Client: My target is a VapC toxin family PIN domain ribonuclease from Cytophagia, and the binder is a nanobody.

Target sequence: MSARFEINGVELVVDTNVLINLAEGKPGLDQYVNGNRLYVSSITEIELLGWYKITKEQVAFFTLLLSDCKIVGLKSEVKKLAIGLKQKQKVRLPDAIIAATSLYLDLPLVTYDSGFEKIKNENLILLS

Starting nanobody: QVQLVESGGGLVQAGGSLRLSCAASGFTFSYAHIGWYRQAPGKEREFVAAISWRSGSTYYADSVKGRFTISRDNAKNTVYLQMNSLKPEDTAVYYCAVSRISSGGMHNFETYWGQGTQVTVSS

Where does it sit?

Consultant: On a largely helical surface, including target Ile20 to Glu24 and Glu57 to Asp68. Numbering runs sequentially along each chain, without an antibody scheme. All structures here are computed, and each replacement's effect is judged from a predicted score for the interface, not from measurement.

Client: The first trial is p.Tyr31Phe, in CDR1. What happens?

Consultant: It is superior by the score and becomes the current lead. The ring still rests on target Leu22 and Leu65, and now touches Asp68 too. Shedding the hydroxyl probably suits this leucine-lined spot.

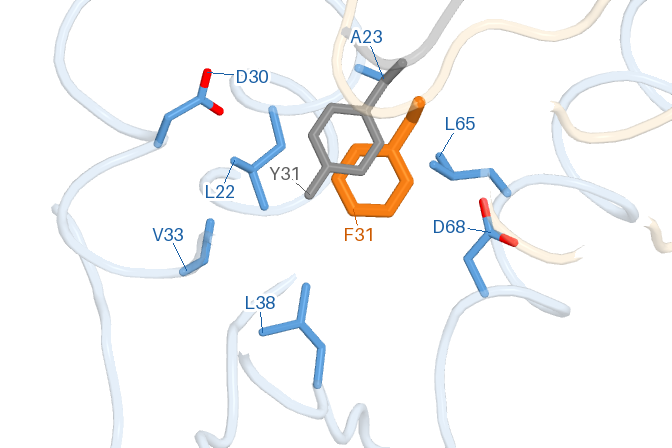
p.Tyr31Phe near target Leu22, Leu65 and Asp68, with the old side chain gray, the new one orange and target residues blue. Here and below, any dashes link polar atoms that lie close in one sampled model; the discussion ignores those that don't recur across predictions.

Client: And p.Arg54Asp, in CDR2?

Consultant: Expect a much weaker binder. Arg54 hydrogen-bonds to the backbone of target Asn36 and lies against Asp68, whereas the variant has no reliable placement. Putting a negative charge beside that target aspartate plausibly causes repulsion.

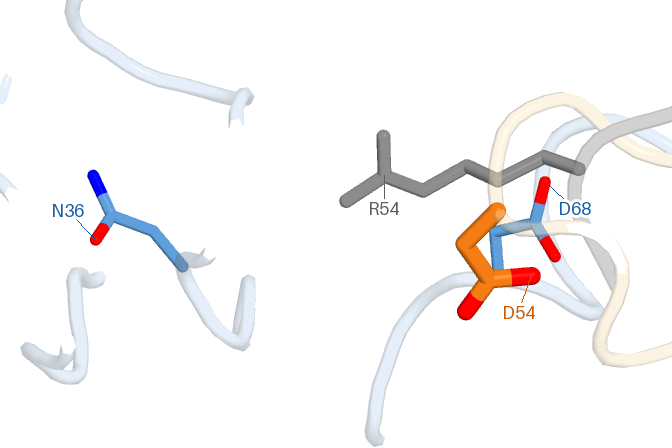
p.Arg54Asp with target Asn36 and Asp68.

Client: What about p.Phe31Leu?

Consultant: It is inferior by the score, so Phe31 stays. Leucine meets the same target residues, Leu22, Leu65 and Asp68, and binder Ser52 even gains contact with target Leu64. The contacts don't explain the drop; perhaps a flat ring fills the space better.

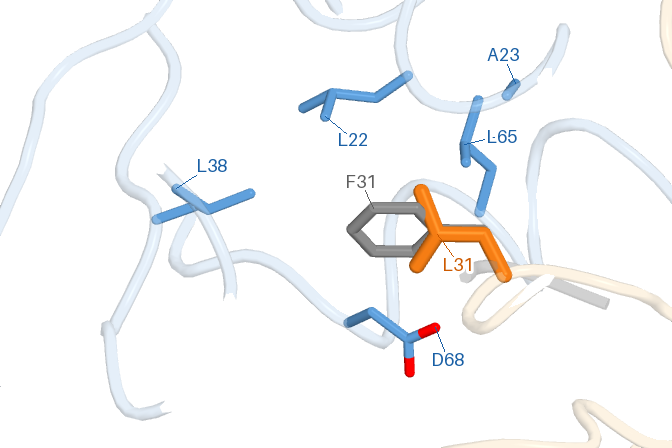
p.Phe31Leu with target Leu22, Leu65 and Asp68.

Client: How does p.Phe109Asp, in CDR3, fare?

Consultant: A far weaker binder is expected. Phe109 leans on target Gln58, Phe61 and Phe62, but with aspartate the model cannot position the nanobody confidently. Burying a charge against those aromatic rings is probably costly.

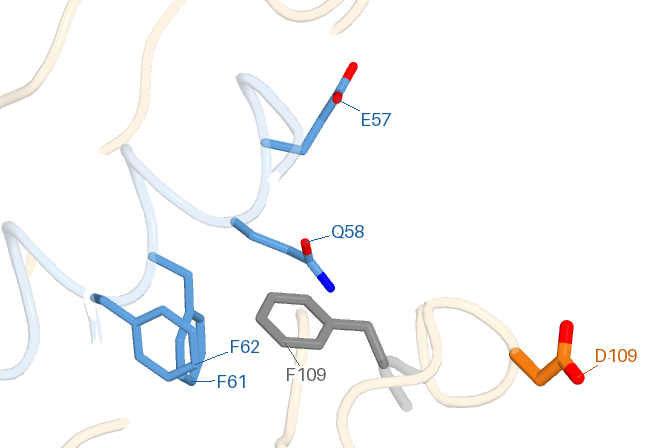
p.Phe109Asp, laid onto the earlier design's pose, with target Gln58, Phe61 and Phe62.

Client: Now p.Ile101Thr + p.Phe109Leu, both in CDR3?

Consultant: This is expected to bind more strongly and becomes the current lead. Like isoleucine, Thr101 touches target Ile20, Ala23, Phe61 and Phe62. It adds hydrogen bonds to the backbone of Ile20 and Glu24, plus a backbone-to-backbone bond with Ala23. Leu109 keeps target Gln58 and Phe61 but loses Phe62. Nearby, binder Arg100 settles against target Glu24, and binder Met106 against Thr16 and Glu47. Threonine's hydroxyl may satisfy exposed backbone groups, though neither replacement can be credited alone.

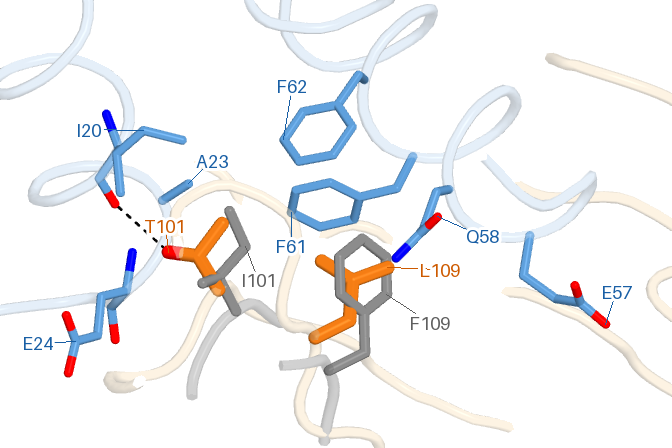
p.Ile101Thr + p.Phe109Leu with target Ile20, Ala23, Glu24, Gln58, Phe61 and Phe62.

Client: What does p.Leu109Thr do?

Consultant: By the score it is inferior, and Leu109 remains. Threonine retains target Phe61 but loses Gln58, while binder Thr101 loses target Phe62. A shorter, more polar side chain seems to cover this patch less well.

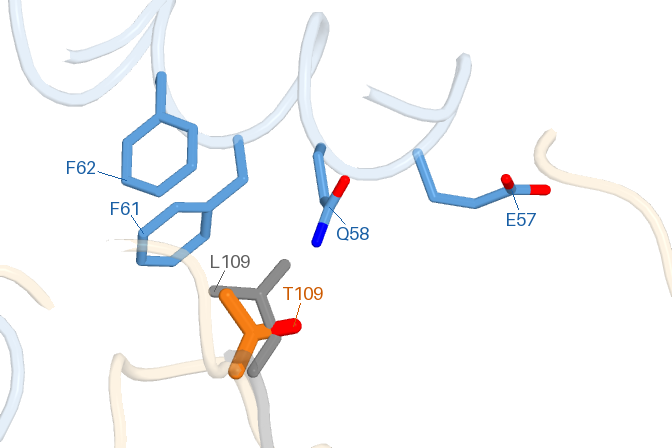
p.Leu109Thr with target Gln58, Phe61 and Phe62.

Client: Consider p.Ala50Val + p.Leu109Phe, in CDR2 and CDR3.

Consultant: That pair is far inferior by the score. Val50 presses on target Leu64, which alanine only grazes, and Phe109 regains target Phe62. However, binder Tyr37 loses target Glu57, and binder Phe47 and Tyr59 lose target Ala60. Added bulk at either position may lever that face of the nanobody away.

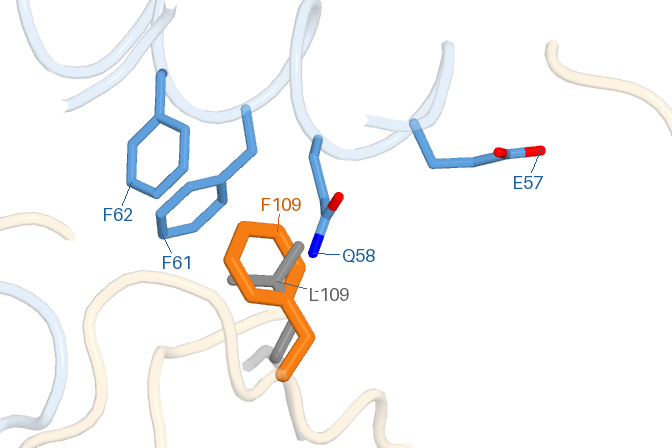
p.Leu109Phe with target Glu57, Gln58, Phe61 and Phe62.

Client: And p.Ser52Arg + p.Thr58Ile + p.Ser102Gln, spanning CDR2 and CDR3?

Consultant: The expectation is a much weaker binder. In the current lead, Ser52 hydrogen-bonds to target Asp68, while Thr58 and Ser102 just brush target Leu64 and Glu24, respectively. The variant has no trustworthy docking position. Arginine may be too large despite its complementary charge, but the blame cannot be divided.

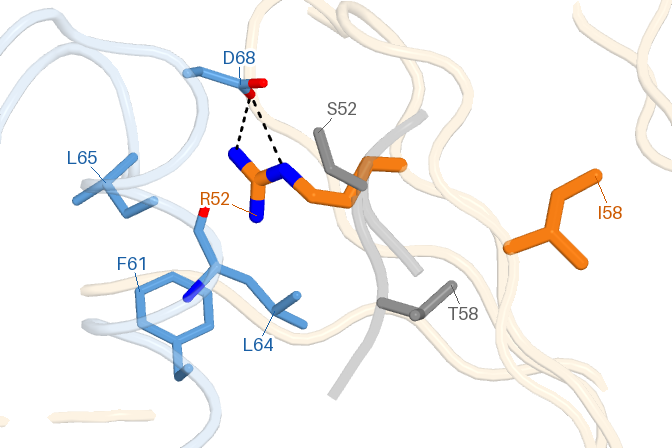
p.Ser52Arg + p.Thr58Ile with target Phe61, Leu64, Leu65 and Asp68.

Client: What about p.His33Val + p.Ser57Asn + p.Met106Pro, one in each CDR?

Consultant: Superior by the score, this takes over as the current lead. Binder Val33 keeps histidine's contacts with target Phe61 and Leu64 but drops Leu65. Asn57 preserves the hydrogen bond to target Ser67 and also rests against it. Pro106 largely gives up methionine's contacts with target Thr16, Ile20, Glu47 and Leu48. Binder Leu109 gains target Phe62, while binder Ser30 loses its hydrogen bond to target Asp30, and Thr101 its backbone bond to target Ala23. With so many losses, contacts hardly explain the gain. Proline might stiffen the loop, but no replacement is isolated.

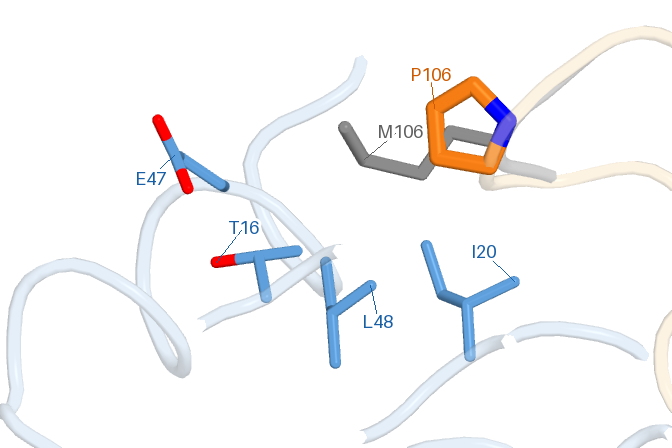
p.Met106Pro with target Thr16, Ile20, Glu47 and Leu48.

Client: How about p.Phe29Glu, in CDR1?

Consultant: The score is essentially unchanged, so the current lead stands. Either side chain merely skims target Ala23, Glu24 and Gly25, which probably explains the tolerance. Binder Pro106 gains target Ile20, while binder Arg100 loses its hydrogen bond to the backbone of target Glu24.

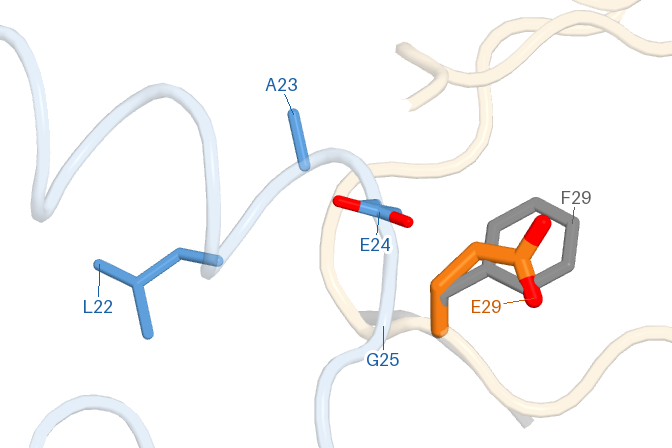
p.Phe29Glu with target Leu22, Ala23, Glu24 and Gly25.

Client: And p.Arg54Tyr + p.Ser99Phe + p.Thr101Tyr, in CDR2 and CDR3?

Consultant: It is expected to bind far more weakly. Tyr54 still touches target Asp68 but lacks the hydrogen bond arginine now makes to the backbone of target Val33. Phe99, like serine, meets target Phe61. Tyr101 touches target Ile20 and Glu24 without threonine's hydrogen bonds, and loses Ala23, Phe61 and Phe62. Binder Tyr59 also leaves target Thr63. Crowding and lost hydrogen bonds could both contribute.

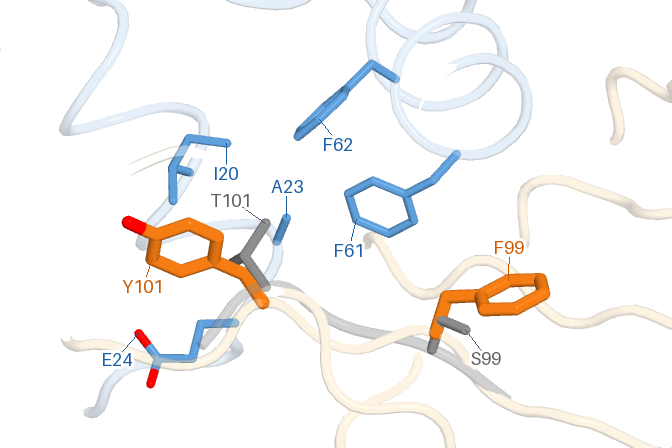
p.Thr101Tyr + p.Ser99Phe with target Ile20, Ala23, Glu24, Phe61 and Phe62.

Client: What comes of p.Ala50Thr + p.Tyr59Phe + p.His107Phe, in the same loops?

Consultant: The score rates it far inferior. Thr50, like alanine, scarcely reaches target Leu64. Tyr59 covers target Ala60, Thr63 and Leu64, whereas Phe59 makes no consistent contact. Phe107 retains target Trp51, Phe62 and the backbone bond to Gln58, but trades histidine's hydrogen bonds to the Glu47 and Leu48 backbone for packing against Ile20 and Leu48. Binder Pro106 gains target Trp51, and Leu109 loses target Phe62. Extra nonpolar contact apparently fails to offset the losses.

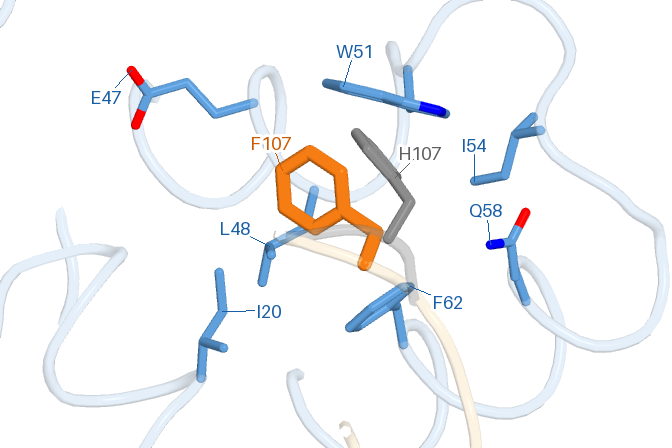
p.His107Phe with target Ile20, Glu47, Leu48, Trp51, Gln58 and Phe62.

Client: And p.Arg54Ser + p.Leu109Phe?

Consultant: A much weaker binder is expected. Ser54 hydrogen-bonds to target Asp68 but forfeits arginine's bond to the backbone of target Val33. Phe109 keeps target Gln58 and Phe61, exchanging Phe62 for Glu57. Binder Arg100 loses its bond to target Glu24, and Thr101 leaves target Ala23. Losing arginine's reach and charge may matter, as may a shifted CDR3.

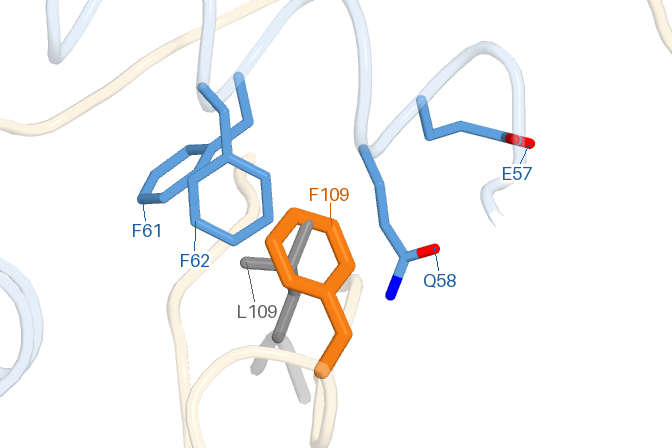
p.Leu109Phe with target Glu57, Gln58, Phe61 and Phe62.

Client: What about p.Phe31Tyr + p.Thr101Ile?

Consultant: Restoring these starting residues is far inferior by the score. Phe31 now nestles among target Leu22, Ala23, Val33, Leu38, Leu65 and Asp68; tyrosine keeps only Leu22, Leu65 and Asp68. Ile101 preserves the packing but loses the hydrogen bonds to target Ile20 and Glu24. Binder Arg100, His107 and Leu109 also shed contacts. This suggests a hydroxyl is unwelcome at binder position 31 and useful at 101, though only the former is tested alone.

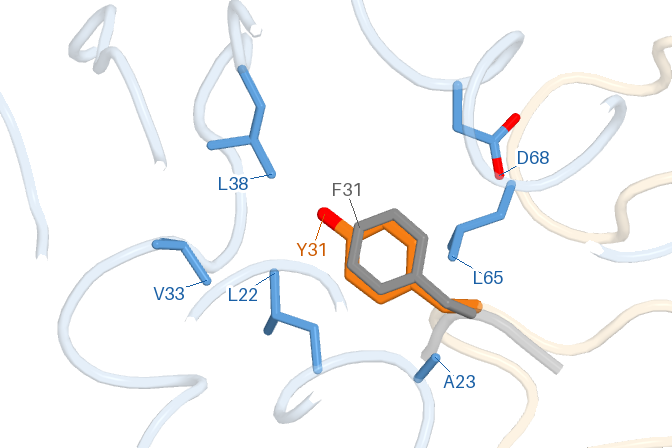
p.Phe31Tyr with target Leu22, Ala23, Val33, Leu38, Leu65 and Asp68.

Client: How does p.Ser55Thr + p.Tyr59Trp, in CDR2, compare?

Consultant: It is expected to be a weaker binder. Thr55 keeps the hydrogen bond to target Asp68 and adds packing there, and Trp59 covers target Ala60, Thr63 and Leu64 as tyrosine does. However, binder Arg54 loses both target Val33 and Asp68, so the larger side chains may displace it.

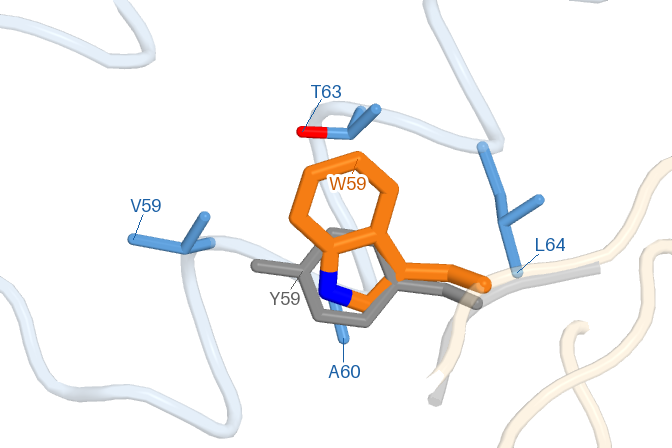
p.Tyr59Trp with target Ala60, Thr63 and Leu64.

Client: And p.Asn57Ser + p.Ser99Ile + p.Thr101Val, in CDR2 and CDR3?

Consultant: By the score, that is far inferior. Ser57 keeps the hydrogen bond to target Ser67 without asparagine's packing, and Ile99 still meets target Phe61. Val101 touches target Ala23, Glu24, Phe61 and Phe62, but loses Ile20 and threonine's hydrogen bonds. Binder Ser30 and Ser55 gain hydrogen bonds, while Phe31, Arg100 and His107 lose contacts. Valine resembles threonine in shape, so the missing hydroxyl is a suspect, although the other replacements cloud that inference.

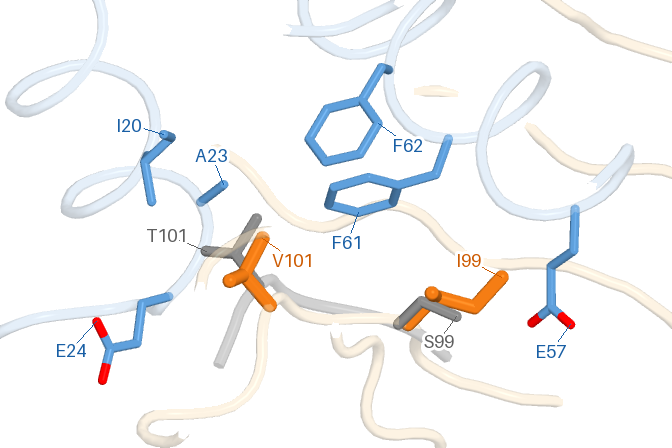
p.Thr101Val + p.Ser99Ile with target Ile20, Ala23, Glu24, Phe61 and Phe62.

Client: Which design is best overall?

Consultant: The current lead, carrying p.Tyr31Phe + p.His33Val + p.Ser57Asn + p.Ile101Thr + p.Met106Pro + p.Phe109Leu. It is far superior to the start by the score, and its interface is confidently predicted.

Final sequence: QVQLVESGGGLVQAGGSLRLSCAASGFTFSFAVIGWYRQAPGKEREFVAAISWRSGNTYYADSVKGRFTISRDNAKNTVYLQMNSLKPEDTAVYYCAVSRTSSGGPHNLETYWGQGTQVTVSS

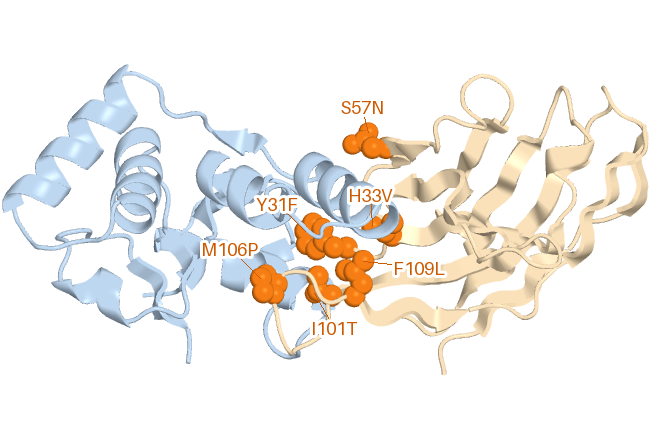
The final complex, with the target pale blue, the binder pale orange and side chains differing from the start as orange spheres.

Client: So what does this target want from a binder?

Consultant: The predictions favor a nonpolar center with well-placed hydrogen bonds around it. Binder Phe31 suits the pocket by target Leu22 and Leu65 better than tyrosine or leucine. Binder Val33, Ser99 and Leu109 surround target Phe61, and Tyr59 covers target Ala60, Thr63 and Leu64. Binder Thr101 and His107 combine packing with hydrogen bonds to the target's backbone. Near target Ser67 and Asp68, the favored binder residues are polar Ser52, Ser55 and Asn57, plus the long, positive Arg54.

The predictions disfavor aspartate at binder positions 54 and 109, and threonine at 109. Extra bulk at 50, 52 or 99, replacing Thr101 and restoring Phe109 also fare poorly, but only in combined trials, so those warnings are less certain.